# Mutating a nanobody against a DsrE family protein

The target was a DsrE family protein from a Nitrospirota bacterium: MSKTIAILLSTTPYSFENTHTAAKIAEAALSKGHEVTIFASGDGVHNFTKGQKAKGIPNASDVFSKLIEKGLSVELCGTCLVFRGIKEDTQLDGANPSTLKKLFEITKKSDVFINLGI

The starting binder was this nanobody, numbered sequentially along its chain: QVQLVESGGRLVQTGGSLRLSCAASGDGAESIPRGWFRQAPGKEREFVAAIWVNEPHKYYADSVAGRFTISRDNAKNTVALQMNSLKPEDTAIYYCAAMWGVSASVAGIYWGQGTQVTVSS

Computed backbone of the complex, before any changes:
Amino acid sequence: MSKTIAILLSTTPYSFENTHTAAKIAEAALSKGHEVTIFASGDGVHNFTKGQKAKGIPNASDVFSKLIEKGLSVELCGTCLVFRGIKEDTQLDGANPSTLKKLFEITKKSDVFINLGI
Amino acid sequence: QVQLVESGGRLVQTGGSLRLSCAASGDGAESIPRGWFRQAPGKEREFVAAIWVNEPHKYYADSVAGRFTISRDNAKNTVALQMNSLKPEDTAIYYCAAMWGVSASVAGIYWGQGTQVTVSS
């Protein structure tokens, strides 16, 4: 049976394992036919910025771009983006500015909610 | 488990003010975003306001922006909703909400019992 999975991601790429954990959960769940949404808040919004140049480790933006192509939904806390000076045109295609209201709605509708934060 | 207790709902005249309070307790309550929803008779529960835990960000429904202020006291683990310039359409049961979650586990939204706000003409 298909499930709806919501993941709250609030940590930066490369400094915490949460990015890797979120990507692995999303990849596995999508492959099993589940619906997956990642909501990025706080520093987590940095996971979805274009142009990252990671050497010797997986590039977070490339990983999530591929997952978006596989059906991953991505919601970005809009005020978190503004607070960090992150412009809309620097975000991955398919990553949508969003709100805390939407996070509550996503969580309310989800079968599983996973908080990957500090 | 997260437990939420609302207080402060009363009858008030149009143009008046009220302050609602929501105390939270339980494991992880301090790390969870909080919000206020309301439900008027015959309507669906609707979003009113929310506040992050580690960010100074606040969100408001368009219908209350500029009139309502959400605030958080992390030391007392309480969230408040200051409601000014009240209108009859603000009449509703107001619910405190906490987004329940622990790292890598199943969670949902916890709701308080609700507190009635009635704004008379």

All structures and binding effects described here were computed, and none was measured.

1. Ile109Met changed a binder CDR3 residue that rested against the target's helical Phe104, Thr107 and Lys108. Predicted binding was weaker, and the starting design remained the incumbent. The mutant had no reliable bound model. Perhaps flexible, unbranched methionine fitted this surface less snugly than a branched side chain.

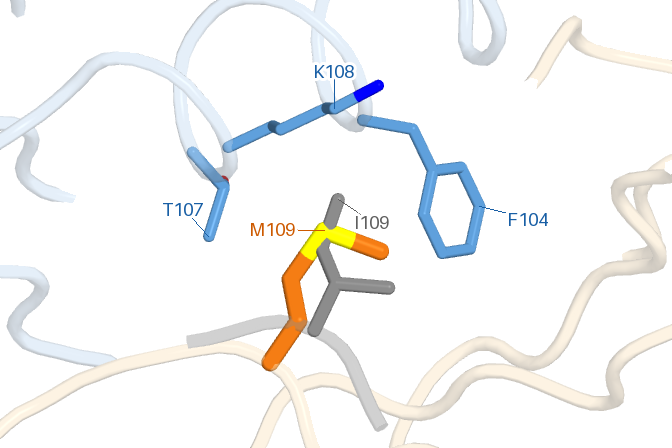
Ile109Met beside target Phe104, Thr107 and Lys108, with the old side chain gray, the new one orange and target residues blue. Here and below, any dashes link polar atoms that lie close in one sampled model; the text goes by what most predictions agree on, which may be fewer bonds.

2. Glu55Ser and His57Glu both lay in CDR2, where Glu55 formed a salt bridge with target Arg84 and His57 met target Thr79, Cys80 and Phe83. The pair was predicted to be damaging and was dropped. No dependable pose emerged. Losing the salt bridge or placing a carboxylate beside a largely nonpolar patch could each have contributed.

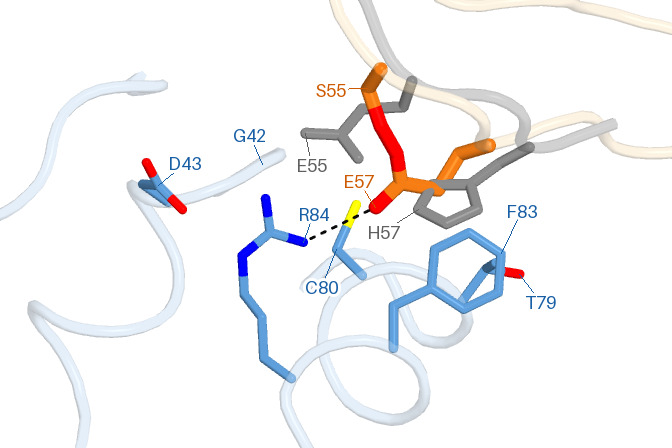
Glu55Ser and His57Glu near target Thr79, Cys80, Phe83 and Arg84.

3. Tyr59Phe was paired with Ile109Val. In CDR2, Tyr59 hydrogen-bonded to target Thr79 and also contacted Thr99 and Leu100, while Ile109 lay on the target's Phe104 helix. This design was inferior by the score and was discarded. Its placement was uncertain, so the costs of removing a hydroxyl and trimming a methyl group could not be separated.

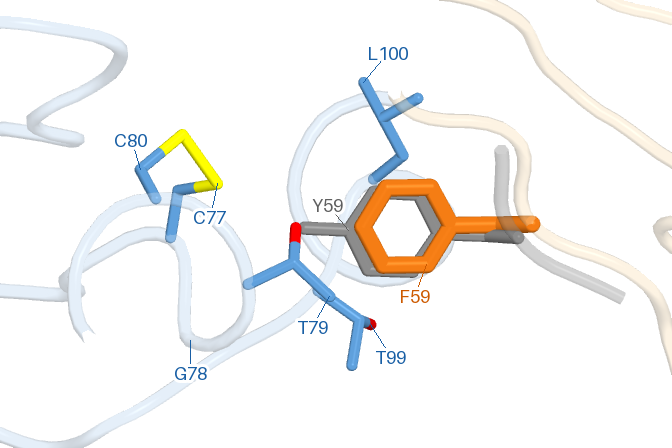
Tyr59Phe near target Thr79, Thr99 and Leu100.

4. Asn54Arg altered a CDR2 residue with no consistent target contact, and Met99Ile a CDR3 residue nestled against target Leu103, Phe104, Thr107 and Phe113. Together they were expected to enhance affinity greatly, and this design became the incumbent. Arg54 also found no steady partner, and Ile99 kept methionine's neighbors. Further along CDR3, Ser103 gained a hydrogen bond to the backbone of target Gly117, while Ala104 and Ser105 bonded backbone to backbone with target Asn115. The stiffer isoleucine may have settled the loop against that strand, although neither mutation was tried alone.

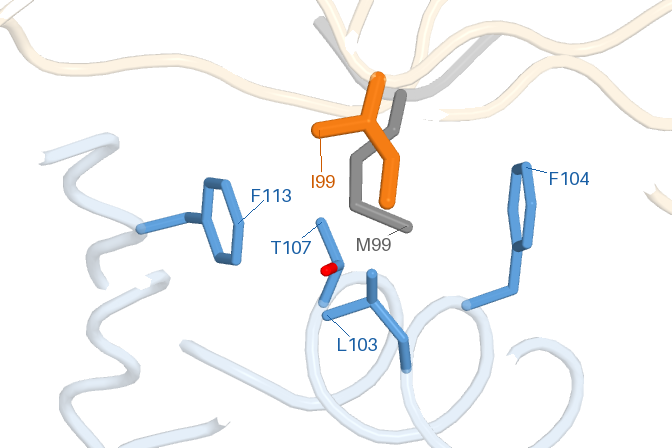
Met99Ile among target Leu103, Phe104, Thr107 and Phe113.

5. Tyr59Met came with Val106Ser. In the incumbent, Tyr59 lay against target Thr99, Leu100 and Lys101, and CDR3's Val106 only grazed target Phe113 and Ile114. Predicted binding was essentially unchanged, so the incumbent stayed. Met59 kept the same partners, suggesting that a ring was dispensable there, and Ser106 brushed target Ser110, Asp111 and Val112. The hydrogen bonds from binder residues 103 to 105 disappeared, and the contacts did not explain why this cost so little.

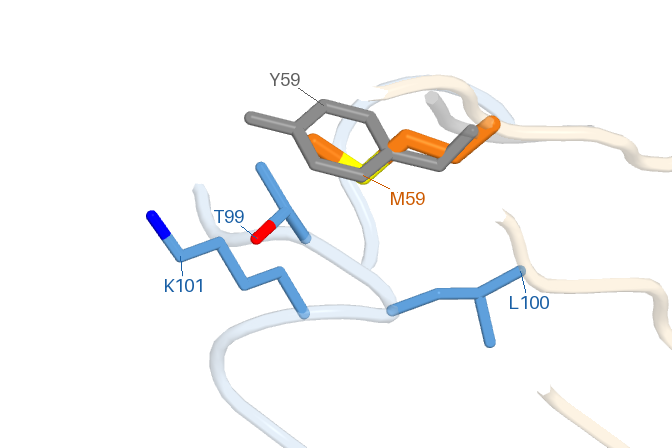
Tyr59Met beside target Thr99, Leu100 and Lys101.

6. Ile32Phe replaced a CDR1 residue at the fringe of target Asn115, and Ser105Asn a CDR3 residue whose backbone bonded to that same asparagine. The pair was predicted to be tolerated, without benefit, and was not kept. Phe32 made no lasting contact, while Asn105 preserved the bond. A main-chain hydrogen bond can survive a change of side chain, which probably explained the tolerance at 105.

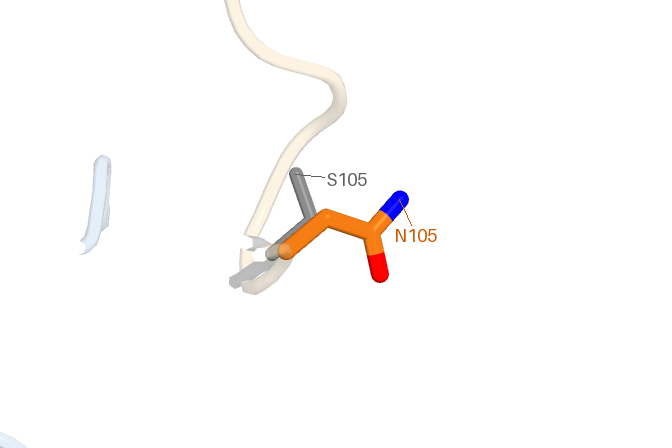
Ser105Asn, with no target residue close enough to be drawn.

7. Ile32Ala shortened the same CDR1 residue, while Ser103Asn replaced the serine that bonded to target Gly117 and touched Ile118. The score hardly moved, and the incumbent stood. Ala32 had no regular partner, Asn103 merely skimmed target Asn115, Gly117 and Ile118, and binder Pro33 lost contact with target Phe104. Neither mutated side chain appeared essential.

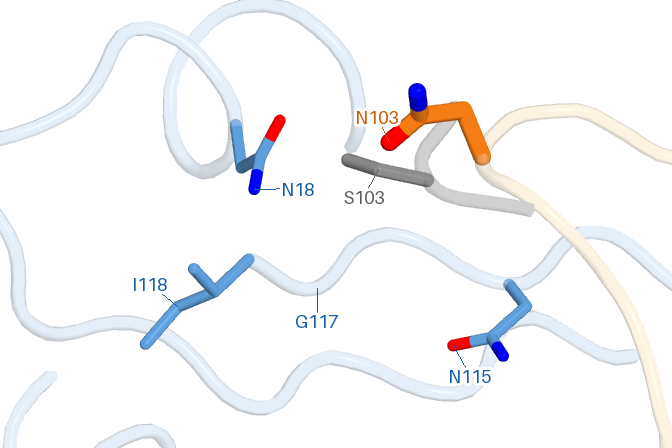
Ser103Asn near target Asn115, Gly117 and Ile118.

8. Ile99Tyr and Ile109Val changed two CDR3 residues that shared target Phe104 and Thr107, with Ile99 also reaching Leu103 and Phe113, and Ile109 reaching Lys108. Predicted binding was much weaker, and both were rejected. The complex could not be modelled with confidence. Tyrosine may have been too bulky for the site between helix and strand, and valine may have added to the loss.

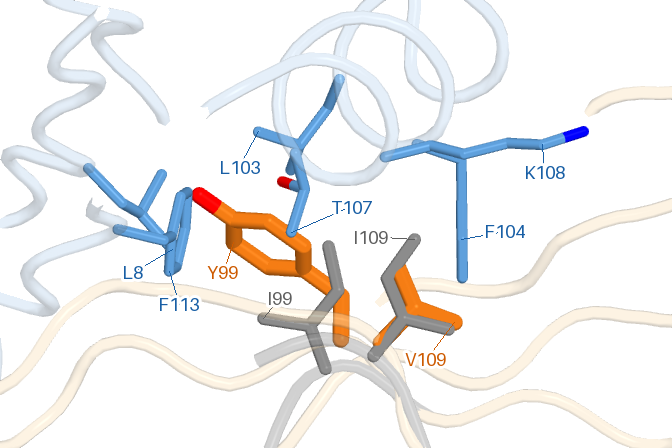
Ile99Tyr and Ile109Val laid onto the incumbent's pose, near target Leu103, Phe104, Thr107, Lys108 and Phe113.

9. Trp52Met removed a large CDR2 ring that spanned target Leu8, Ser41, Leu100 and Leu103, and Ile109Leu reshaped the side chain on target Phe104, Thr107 and Lys108. Predicted binding was improved, and both entered the incumbent. Met52 touched only Leu100, and Leu109 kept Phe104 and Lys108. Binder His57 gained target Leu100 and lost Cys80. The thinner contacts did not account for the gain, though a smaller residue at 52 might have let CDR2 sit more comfortably.

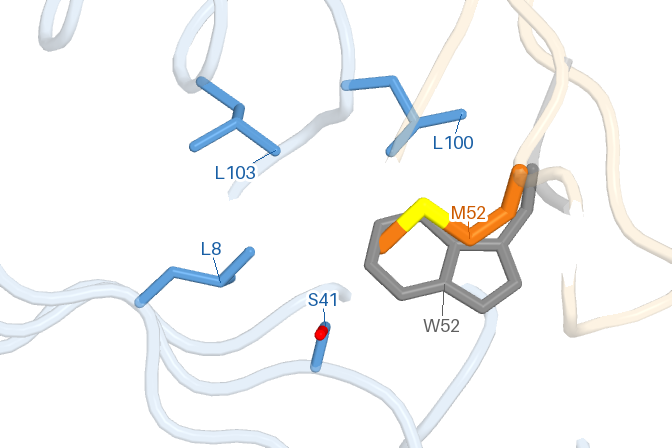
Trp52Met near target Leu8, Ser41, Leu100 and Leu103.

10. His57Phe was combined with Gly101Gln. His57 contacted target Thr79 and Leu100, whereas CDR3's Gly101 scarcely reached target Asn115. The combination was expected to reduce affinity and was set aside. Yet Phe57 met target Cys77, Thr79, Cys80 and Phe83, and Gln101 hydrogen-bonded to Asn115. These added contacts left the result unexplained. Possibly losing the Leu100 contact or glycine's backbone freedom outweighed them.

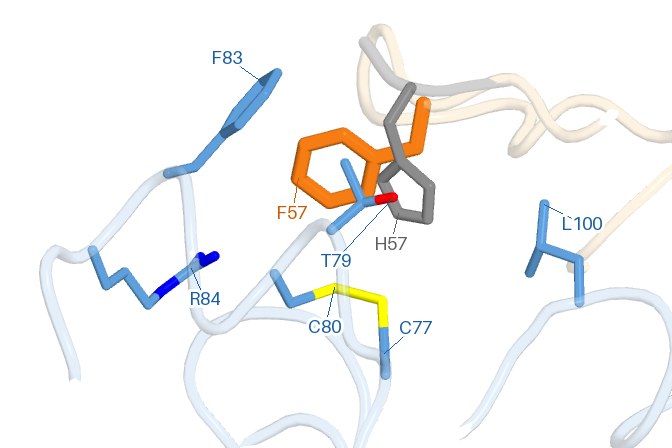
His57Phe near target Cys77, Thr79, Cys80, Phe83 and Leu100.

11. Pro56Ile changed a CDR2 residue resting on target Phe83. Ala107Tyr enlarged a CDR3 residue that both touched target Phe113 and bonded to its backbone. The design was far inferior by the score and went no further. No trustworthy pose was obtained. Tyrosine could have crowded the close approach to the target strand, or CDR2 could have needed proline's rigidity.

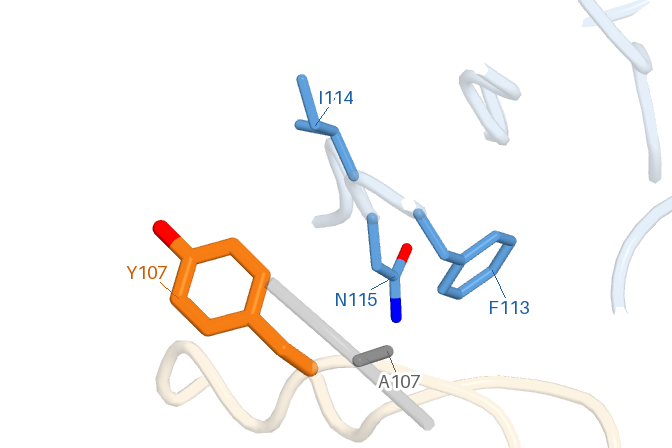
Ala107Tyr beside target Phe113, Ile114 and Asn115.

12. Glu55Asp and Ile99Val each removed one carbon. Glu55 touched target Gly42 and paired with Arg84, while Ile99 met target Leu103, Phe104, Thr107 and Phe113. Predicted binding was sharply reduced, leaving the incumbent in place. Asp55 kept the salt bridge but lost Gly42, and Val99 retained only Phe104 and Phe113. Valine plausibly underfilled its hydrophobic site, although the shorter acid may have shared the blame.

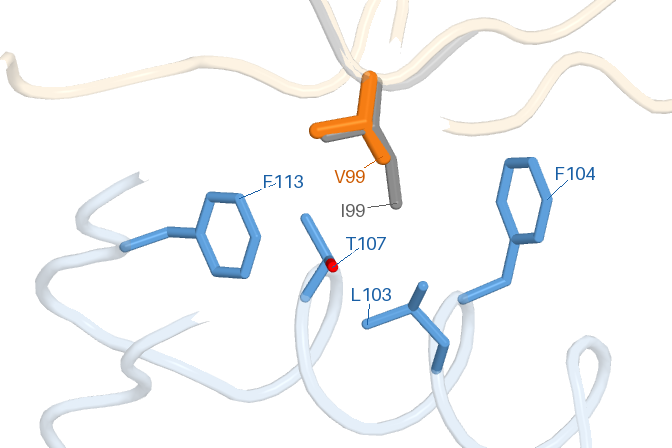
Ile99Val among target Leu103, Phe104, Thr107 and Phe113.

13. Ala97Ile and Gly101Glu enlarged two small CDR3 residues, the first lying against target Phe104 and the second just within reach of target Asn115. They were predicted to be severely damaging and were abandoned. The binding mode was unresolved. Isoleucine may have crowded Phe104, and because both designs that replaced Gly101 fared worse, the loop may have depended on glycine's flexibility.

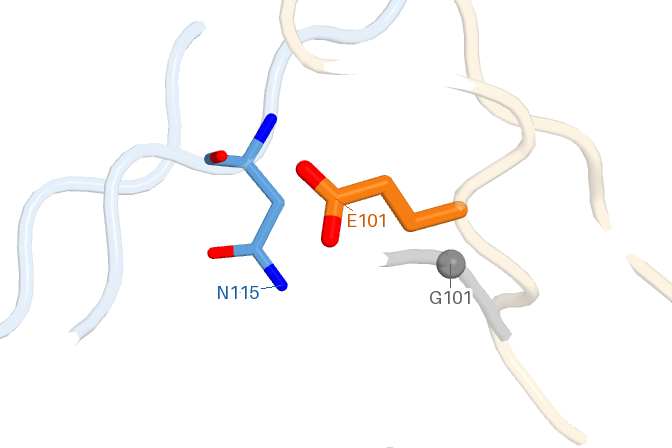
Gly101Glu beside target Asn115.

14. Met52Leu changed the residue on target Leu100, and Ile99Tyr again placed a ring where isoleucine met target Leu103, Phe104, Thr107 and Phe113. This design was expected to reduce affinity greatly, so the incumbent held. It yielded no convincing complex. Tyr99 had now accompanied two large losses with different partner mutations, making its bulk the likelier cause and leaving Leu52 hard to judge.

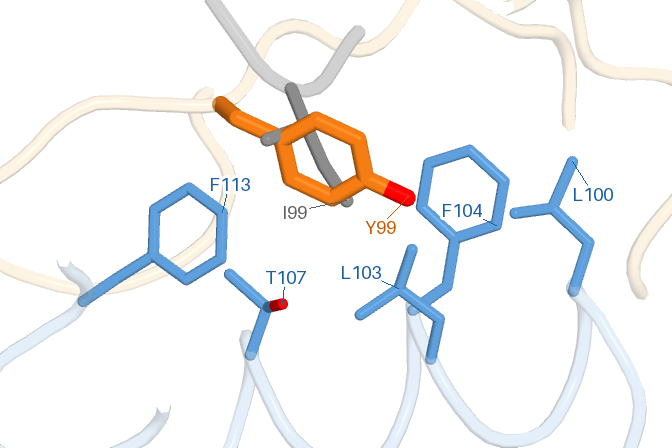
Ile99Tyr near target Leu100, Leu103, Phe104, Thr107 and Phe113.

15. Pro33Ala, made alone, changed a CDR1 residue in contact with target Phe104. Predicted binding was stronger, and the mutant became the incumbent. Ala33 still touched Phe104, so no new partner explained the improvement. Removing the proline ring may have relaxed the backbone while leaving a methyl group to meet the target's aromatic ring.

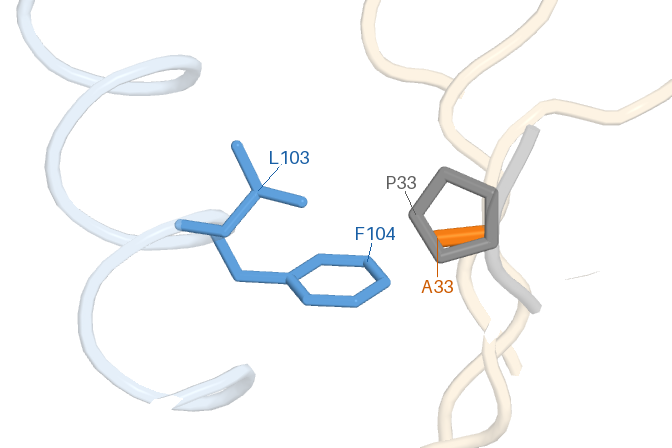
Pro33Ala near target Leu103 and Phe104.

16. Val106Phe enlarged a CDR3 residue that made only glancing contact with target Phe113. Predicted binding was about the same, and the mutation was not adopted. Phe106 lay against target Val112 and Ile114, while binder Ser103 lost its packing against target Gly117. With serine also tolerated earlier, position 106 seemed peripheral.

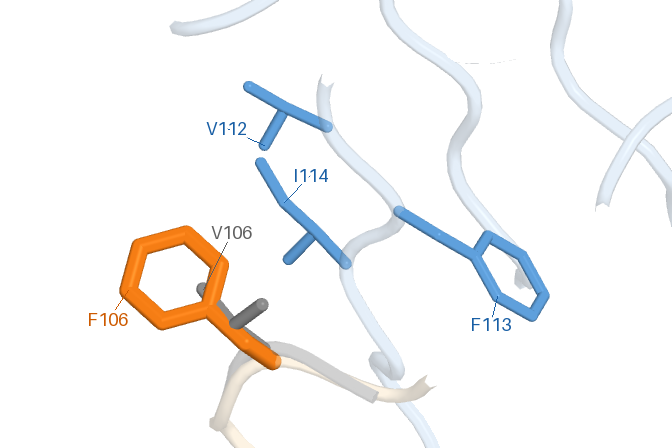
Val106Phe beside target Val112, Phe113 and Ile114.

The best design overall came from step 15 and carried Pro33Ala, Trp52Met, Asn54Arg, Met99Ile and Ile109Leu. Its interface was modelled with confidence, and its predicted binding was much stronger than that of the starting nanobody.

Its sequence was: QVQLVESGGRLVQTGGSLRLSCAASGDGAESIARGWFRQAPGKEREFVAAIMVREPHKYYADSVAGRFTISRDNAKNTVALQMNSLKPEDTAIYYCAAIWGVSASVAGLYWGQGTQVTVSS

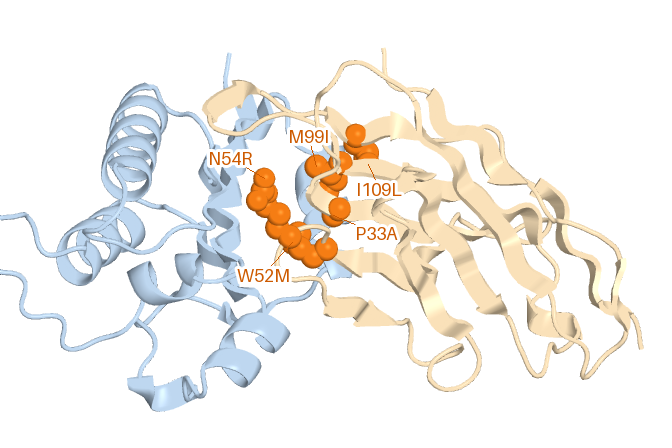
The whole final complex, with the target pale blue, the binder pale orange and side chains that differ from the start shown as orange spheres.

The predictions favored a closely fitted nonpolar surface over target Leu100, Leu103, Phe104 and Phe113. Phe104 was the hub, surrounded by the binder's small Ala33, Ala50 and Ala97, aromatic framework Phe37, and branched Ile99 and Leu109. Binder Met52, His57 and Tyr59 covered target Leu100, and Phe47 lay against target Lys101. Around this core, the favored design kept an acid, Glu55, facing target Arg84, and its CDR3 backbone bonded to target Phe113 and Asn115, with small Ala107 against the strand. Binder positions 32, 103, 105 and 106 appeared forgiving.

The predictions argued against methionine at binder position 109. Less certainly, because these mutations came in pairs, they disfavored tyrosine or valine at 99, valine at 109, added bulk at 97, 101 or 107, and the replacements tried at 55 to 57. Overall, they favored side chains of the right size and shape over ones that simply touched more of the target.